The target is a glutaredoxin domain-containing protein from Suessiales.

Target sequence: MACVAAMLRVPQRIGAQRVFGRTPAPRFCTSSLPVVEKATSLIKDHGCVIFSKSTCPFCALAKTAIQDDLGAKCHVLELDRDLDFKDMDTLQNHFLSTTGARSVPRVFIGGKFVGGGSEVSELHSSGQLKGMLEKVGAL

Starting minibinder sequence: MKIIKILERLIEAAEKKDAKKFQKELEKLQKYYEKNEKDEDLEYLAMLAEEILRLLRKGKNDKRFRRYLRVFKKFFEYFERKHMKKYEKLNQ

This is the structural model for those sequences.
Amino acid sequence: MACVAAMLRVPQRIGAQRVFGRTPAPRFCTSSLPVVEKATSLIKDHGCVIFSKSTCPFCALAKTAIQDDLGAKCHVLELDRDLDFKDMDTLQNHFLSTTGARSVPRVFIGGKFVGGGSEVSELHSSGQLKGMLEKVGAL
Amino acid sequence: MKIIKILERLIEAAEKKDAKKFQKELEKLQKYYEKNEKDEDLEYLAMLAEEILRLLRKGKNDKRFRRYLRVFKKFFEYFERKHMKKYEKLNQ
């Protein structure tokens, strides 16, 4: 779960318990947004997921390595075609927080972030990518 | 269009595996890109071309070379179409 806000202590009125202290301003937690929940579910439910833009050549490098060269099963979400701008921006900000960059592709294998297009290409050239995909049943 | 010609010559040089000609045209692309600094598409093309040149110089890893060249050619087609549509609208 990723939050884009500073530390929060939100007063809660459920039951008899209270949290005392500075009342922090509510902060936006990206993991509670519908598009982020969708992306989290895709990462959990598929052995391989590529978050992509249809015109990005580095996304094409990742797809070529995984789908064309290795023939792996990999779910692709095309941010620029499958999402509106607000959801795309929200998801890319979420990836900034959780992976260190907004850029596509964002590639997940076995629920773990493995990199962008260049990193996937290097894993493929070294022979490591095939084994990673086999472990999760994508091959 | 000057940039389209440079990109075409890059593809030609790569297909002939002519690293010297490829490097010469890449330098022209880089100079053009610096003058059009905020063009993300040209940045992608330059980055792909730099790796293609590296692969040409090594003379190994033919599969990676073919992948990068294939992706470069597809992205050039996209760039060319996008550029032509922009030109048509400005002349209309």

All structures and binding effects here are computed estimates that experiments would have to confirm.

How would you characterise the binding outcome of Y44D/N61D in the starting binder?

Result: Predicted binding improves. In the binder's third helix, Y44 lies against target P57 and F58, whereas the smaller aspartate keeps only P57. Binder loop position 61 grazes target S125 before and after. Elsewhere, binder E51 now meets target F58, and binder Y68 gains packing and a hydrogen bond with target S121. Removing the bulky ring may let the helices settle differently, but neither mutation can be credited alone. This mutant becomes the parent, the best design so far, on which new mutations are made and judged.

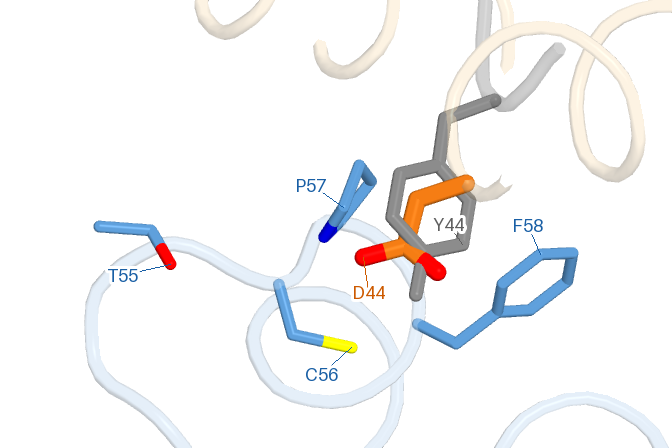
Y44D beside target T55, C56, P57 and F58, with the old side chain gray, the new one orange and target residues blue. Each close-up shows one of several predicted models, with close polar atoms joined by dashes; some don't hold up in repeat predictions, and the text doesn't count them.

If Y68H were the only difference from the parent, would binding remain the same?

Result: No, it is predicted to decrease sharply. Y68, in the binder's fourth helix, rests against target L61 and S121 and hydrogen-bonds to the serine. With histidine, no reliable bound arrangement emerges. This parent may depend on the coverage that the larger, more hydrophobic ring gives the target leucine, and tyrosine stays.

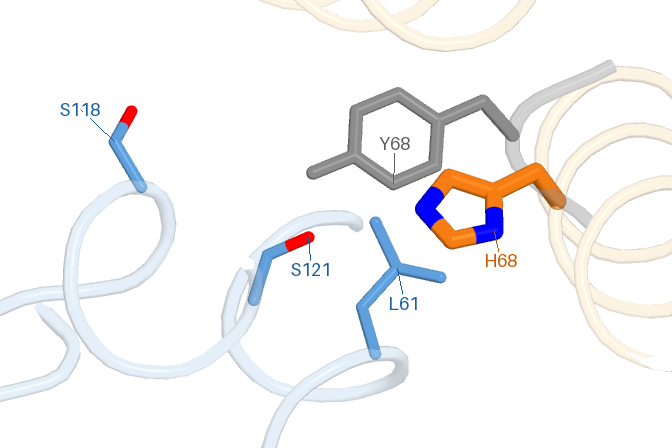
Y68H with target L61, S118 and S121.

True or false: with D61S/R67K, the binder no longer binds as well as the parent?

Result: True, it is expected to bind far less well. In the parent, D61 brushes target S125 and R67, in helix 4, leans on target T64. The mutant cannot be placed with confidence. Lysine retains the positive charge but lacks arginine's broad, flat end, which may matter, although the loop mutation could also be responsible. Neither is kept.

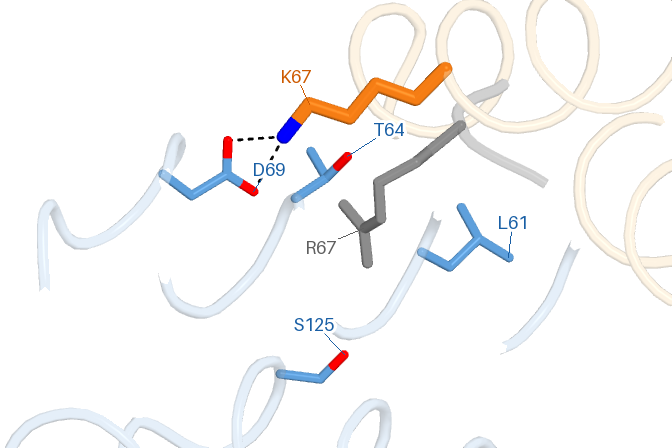
R67K with target L61, T64, D69 and S125.

What impact does D41A/L48I/E51Q have on binding strength?

Result: Computed binding strength falls steeply. All three positions are in binder helix 3, where D41 has no steady partner, L48 lightly touches target P57, F58 and L61, and E51 sits against target F58. The mutant's docking is uncertain. It removes two negative charges and reshapes a hydrophobic side chain at once, so the cause cannot be isolated. The parent stands.

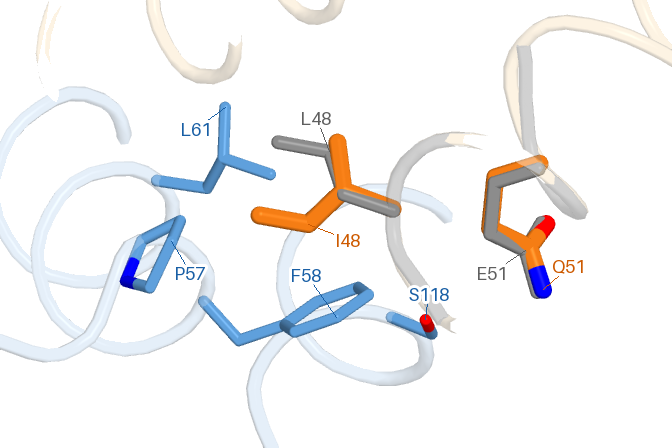
L48I/E51Q laid onto the parent's pose, with target P57, F58, L61 and S118.

How would you describe binding after Y68W?

Result: Predicted binding is severely impaired. The parent's tyrosine contacts target L61 and S121, while tryptophan yields no dependable complex. Being aromatic is evidently not enough here, and the double ring may be too wide for the space between those residues. The mutation is dropped.

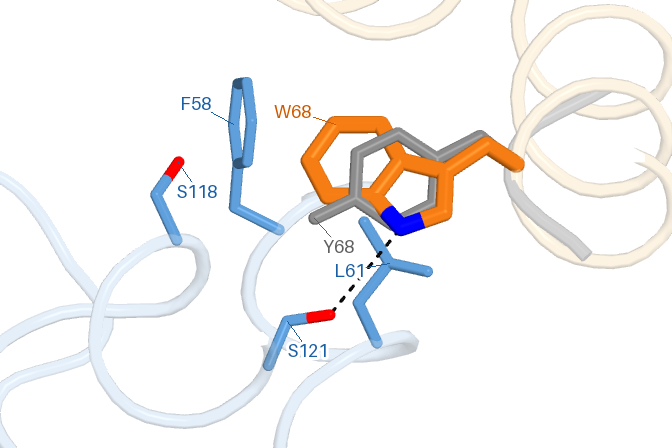
Y68W with target F58, L61, S118 and S121.

If the parent carried D44F/Y68V, would binding stay the same?

Result: No, modelled binding decreases greatly. Binder D44 contacts target P57, and binder Y68 spans target L61 and S121, but the mutant's contacts cannot be trusted. It returns a ring to binder position 44 and leaves position 68 short and without a hydroxyl. Either change could upset the fit, and both are discarded.

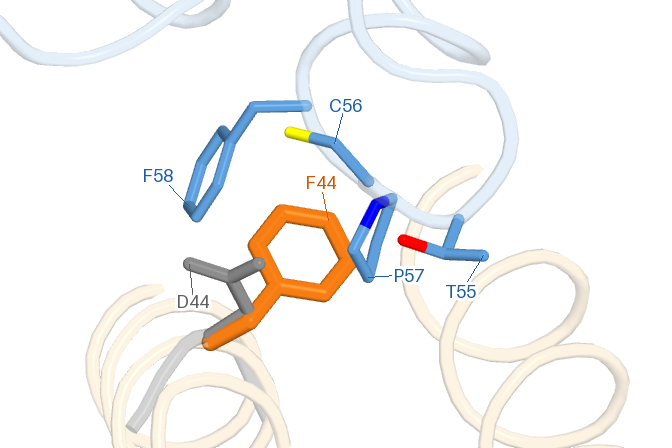
D44F laid onto the parent's pose, with target T55, C56, P57 and F58.

True or false: with L48G, the binder falls short of the parent?

Result: True, it is predicted to bind much less well. Binder L48 only skims target P57, F58 and L61, yet without it no convincing binding mode is found. Glycine offers no side chain to cover this nonpolar patch and also tends to destabilise helices, so either effect may contribute. The parent is retained.

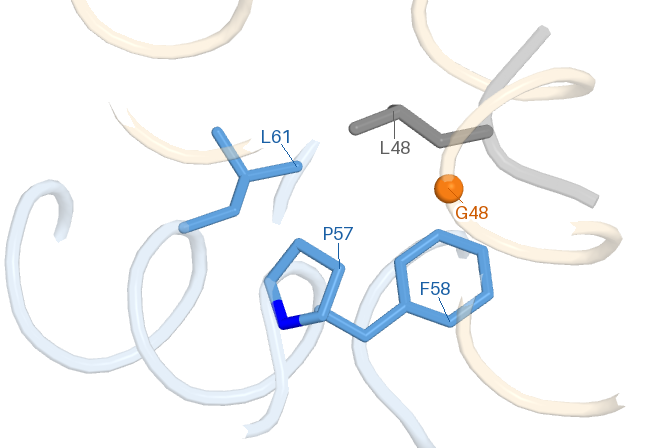
L48G with target P57, F58 and L61.

How does R64A affect binding strength?

Result: Predicted binding strength is essentially unaffected. R64, in binder helix 4, lies against target S121, while alanine just grazes target S125. Binder R67 gains a hydrogen bond to target S121 as binder Y68 loses its own, and binder E51 and F75 lose their packing with target F58 and T55, respectively. The interface seems able to absorb this reshuffling, but with no gain the parent keeps R64.

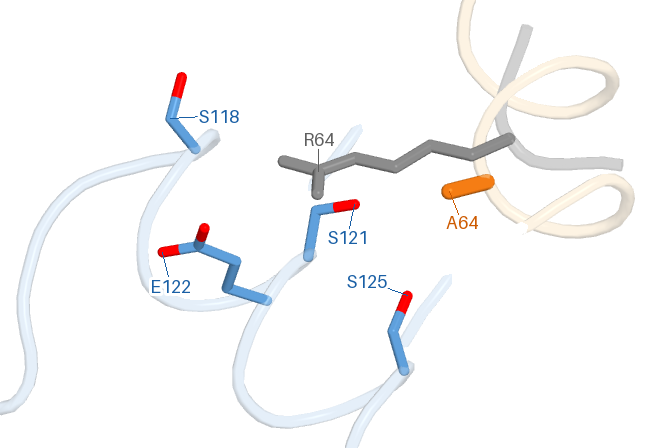
R64A with target S118, S121, E122 and S125.

What is the binding outcome of R67Y?

Result: Computed binding is heavily impaired. Binder R67 rests on target T64, and the tyrosine mutant has no well-defined place on the target. A rigid, neutral ring may be unable to follow the surface as arginine does. Together with the earlier mutant containing lysine, this suggests a preference for arginine, which stays.

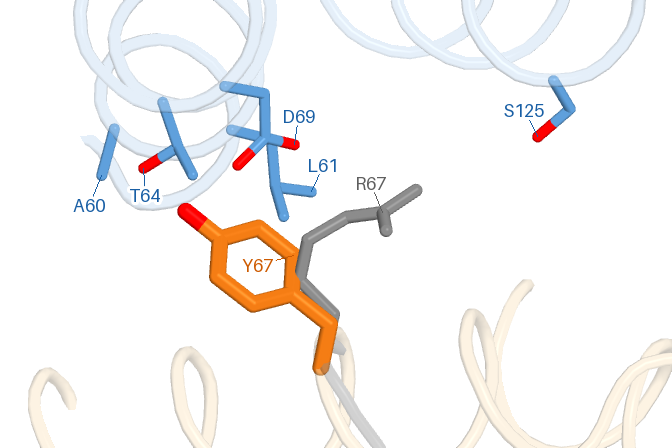
R67Y laid onto the parent's pose, with target A60, L61, T64, D69 and S125.

If V71L were the only change, would binding remain the same?

Result: No, a large decrease is predicted. V71, in binder helix 4, nestles among target P57, A60 and L61, whereas leucine gives no credible docking. Leucine is only one carbon larger, but it branches farther from the backbone and may push its bulk into the target helix. Valine is kept.

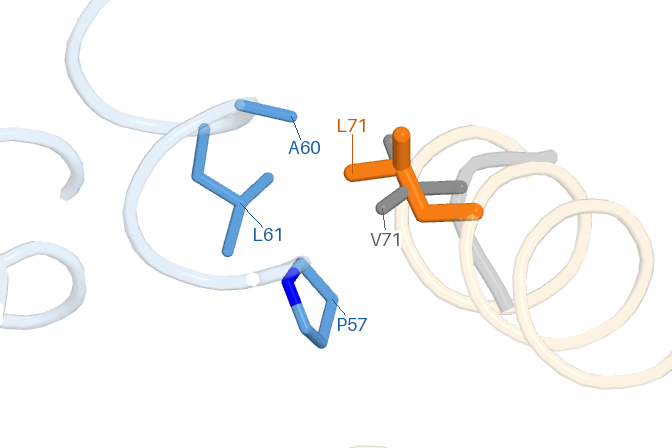
V71L with target P57, A60 and L61.

True or false: with V71K, the binder no longer matches the parent?

Result: True, its expected binding is far weaker. Valine's snug contact with target P57, A60 and L61 gives way to an unresolved complex. Lysine is long and charged, so it probably both crowds this nonpolar spot and pays a penalty for leaving water. The parent is unchanged.

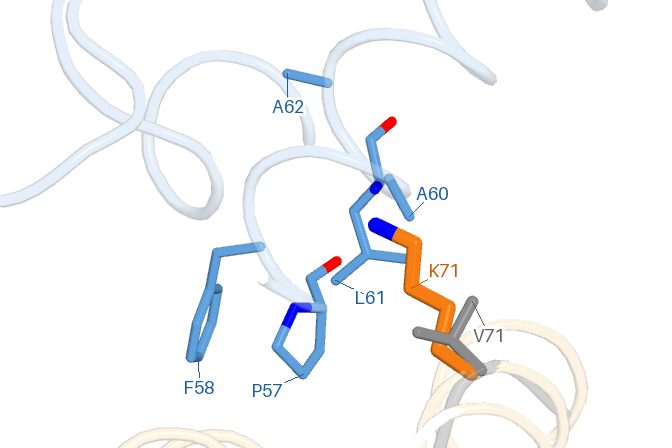
V71K laid onto the parent's pose, with target P57, F58, A60, L61 and A62.

What does D41E do to binding strength?

Result: Modelled binding strength increases. Binder D41 makes no lasting contact, but glutamate, with the same charge and one more methylene, just reaches target T55. Binder R64 also gains packing against target E122. The extra reach may help, though so light a touch hardly explains the gain by itself. This mutant becomes the parent.

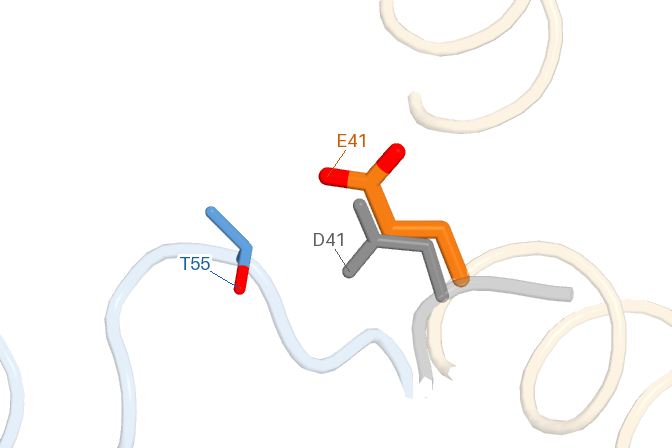
D41E with target T55.

How would you characterise binding with L48F?

Result: Predicted binding improves. In this parent, L48 covers target P57 and F58, and phenylalanine extends that packing to target L61. A broad ring plausibly suits this patch of proline, aromatic and aliphatic surface. Binder E41 now settles against target T55, and binder R64 trades packing with target S121 for a hydrogen bond to it and a salt bridge with target E122. Binder M47 and Y68 lose their packing with target F58 and S121, respectively. L48F is carried forward.

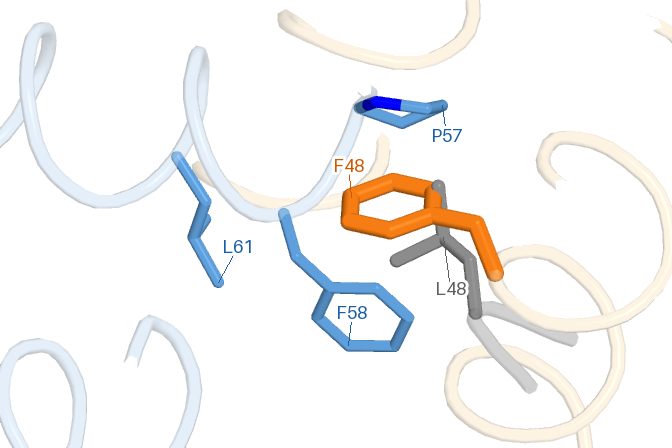
L48F with target P57, F58 and L61.

If Y68H were the only difference from this new parent, would binding remain the same?

Result: Yes, it is predicted to stay about the same. Here binder Y68 lies only against target L61, a contact histidine preserves. Binder E51 gains a hydrogen bond to target S118, while binder R64 loses its salt bridge with target E122. The same mutation was very costly earlier, so binder E41 and F48 seem to have made the interface less reliant on tyrosine. Histidine brings no advantage and is not adopted.

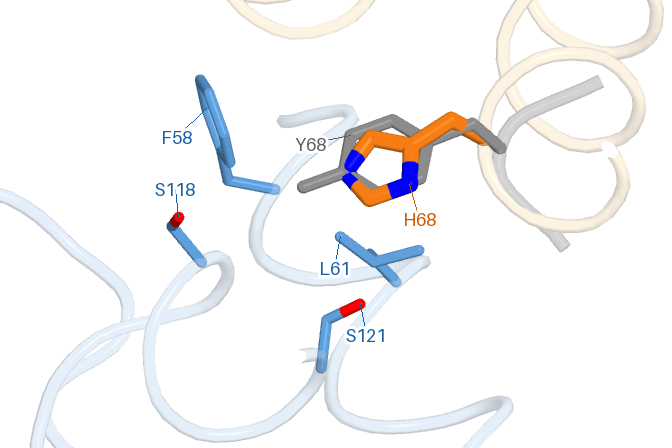
Y68H with target F58, L61, S118 and S121.

True or false: with F75D, the binder no longer binds as well as the parent?

Result: True, computed binding is much weaker. F75, in binder helix 4, spreads across target T55, C56, P57 and A60, of which aspartate keeps only P57. Binder R64 also loses hydrogen bonds to target S121 and the S118 backbone, along with packing against target E122. New contacts from binder R67 to target L61 and binder Y78 to target T55 do not compensate. A small charged group probably leaves this largely nonpolar surface poorly covered, and F75 stays.

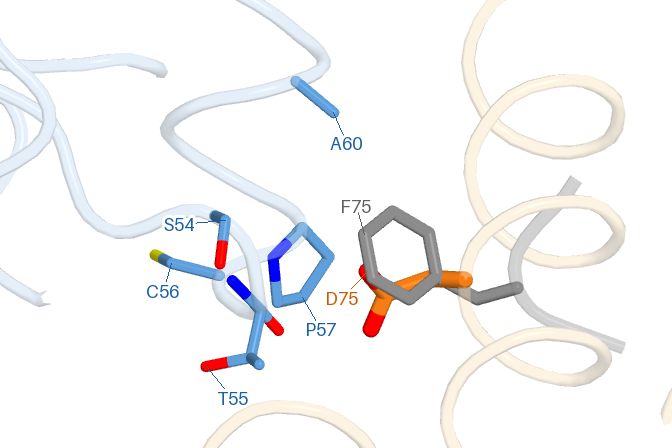
F75D with target S54, T55, C56, P57 and A60.

What impact does M47N/F48V/R64H have on binding strength?

Result: Predicted binding strength drops sharply. In the parent, M47 brushes target F58, F48 covers target P57, F58 and L61, and R64 makes polar contacts with target S118, S121 and E122. The mutant has no trustworthy bound structure. Shrinking binder position 48 is a plausible cause, given the single mutations there, but the other two changes may contribute. None is kept.

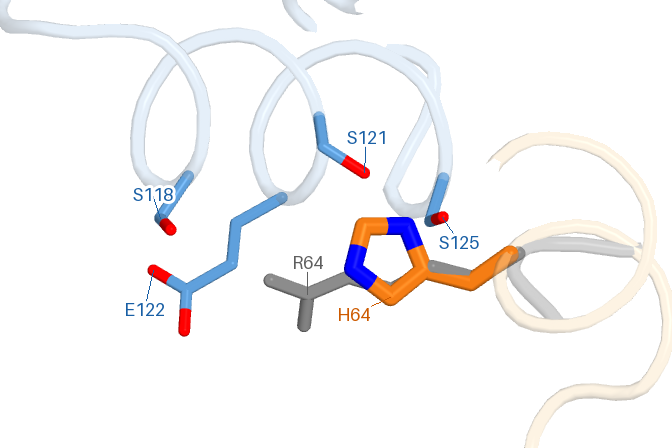
R64H laid onto the parent's pose, with target S118, S121, E122 and S125.

How would you describe the binding outcome of K5R/M47R/K58E?

Result: Modelled binding improves. Binder positions 5, in helix 1, and 58, in helix 3, have no steady target contact before or after, and binder R47 only skims target F58, as methionine does. The contacts do not explain the gain, and no single mutation can take the credit. All three pass into the new parent.

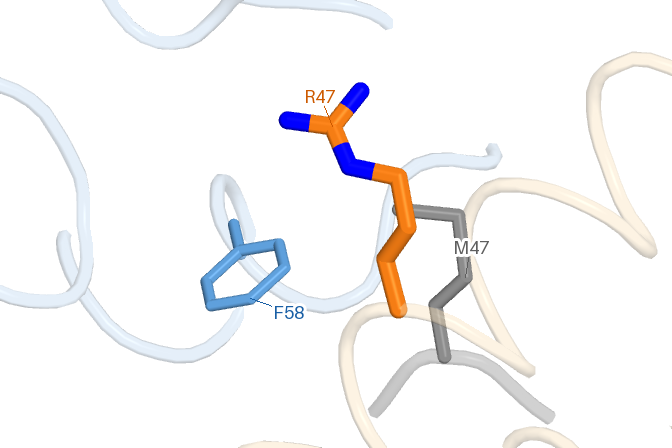
M47R with target F58.

If the parent carried L7M/R64S/V71I, would binding stay the same?

Result: Yes, predicted binding is roughly unchanged. Binder position 7, in helix 1, has no steady target contact either way. Binder R64 hydrogen-bonds to target S118 and S121 and lies along S121 and E122, whereas serine merely brushes target S121 and S125. Binder I71 keeps valine's contacts with target P57 and L61 and adds A60. Binder D44 gains packing with target P57, and binder R67 loses it with target H124. Isoleucine may be tolerated because it branches near the backbone like valine, though gains and losses could be cancelling. The parent stands.

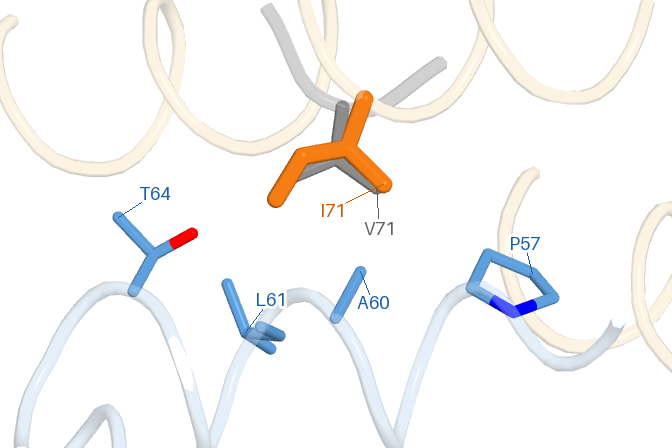
V71I with target P57, A60, L61 and T64.

True or false: with K2L/Y68H/V71I, the binder falls short of the parent?

Result: True, it is predicted to bind less well. Binder loop position 2 has no steady partner in either form. Binder H68 keeps target L61 but loses tyrosine's contact with S121, while binder I71 adds target A60. Binder R67 shifts to target T64, giving up packing with target H124 and a hydrogen bond to S125. Y68H and V71I have each appeared in a neutral mutant, so they may interfere when both adjoin target L61, although K2L or the changed parent could also matter. The mutant is set aside.

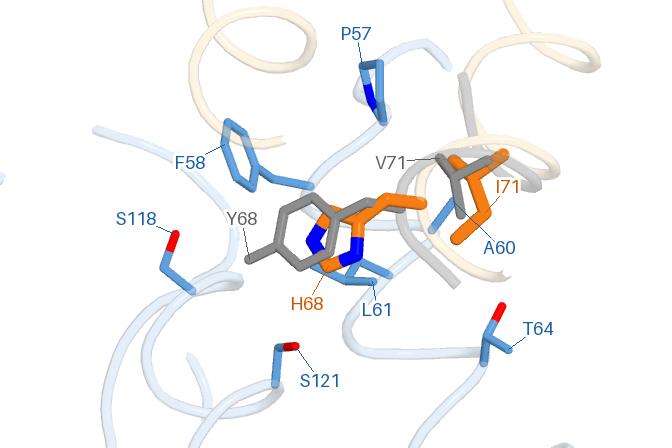
Y68H/V71I with target P57, F58, A60, L61, T64, S118 and S121.

The best design overall carries K5R/D41E/Y44D/M47R/L48F/K58E/N61D. It is predicted to bind far better than the starting binder, and its interface is modelled with confidence.

Final sequence: MKIIRILERLIEAAEKKDAKKFQKELEKLQKYYEKNEKDEELEDLARFAEEILRLLREGKDDKRFRRYLRVFKKFFEYFERKHMKKYEKLNQ

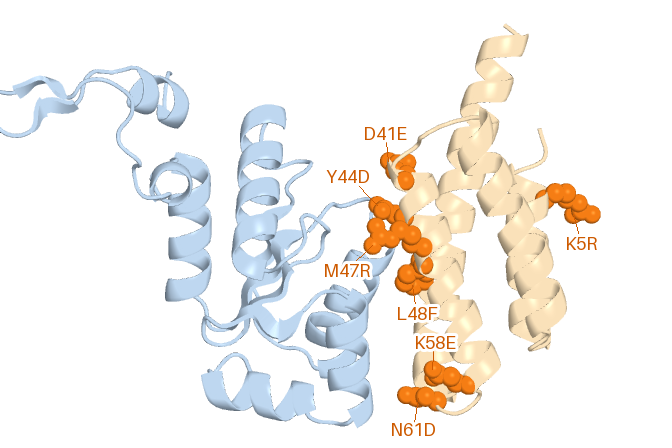
The whole final complex, with the target pale blue, the binder pale orange and side chains that differ from the start as orange spheres.

The predictions favor a binder that closely covers the target's nonpolar patch at P57, F58, A60 and L61. Phenylalanine suits binder position 48, over target P57, F58 and L61, and binder position 75, over target T55, C56, P57 and A60. Binder position 71 calls for a compact hydrophobic residue branched near the backbone, meaning valine or possibly isoleucine. Tyrosine is the safest choice at binder position 68, against target L61 and S121, with histidine tolerated in only one of the settings tried.

Around this core, the favored side chains are polar. Binder E40 forms a salt bridge with target K53, binder E51 meets target F58, and binder D61 hydrogen-bonds to target S125, though none is tested alone. Glutamate is preferred to aspartate at binder position 41, beside target T55, and arginine is favored at binder position 67, which ends up against target H124 and S125. Binder R64 hydrogen-bonds to target S118 and S121 yet appears replaceable by small residues, so a well-connected side chain need not be essential.

In the binder, the predictions argue against stripping the side chain from position 48, putting a charge at 71 or 75, and using leucine at 71, tryptophan at 68 or tyrosine at 67. They also favor rechecking a mutation whenever the parent changes, since its cost can depend on the rest of the interface.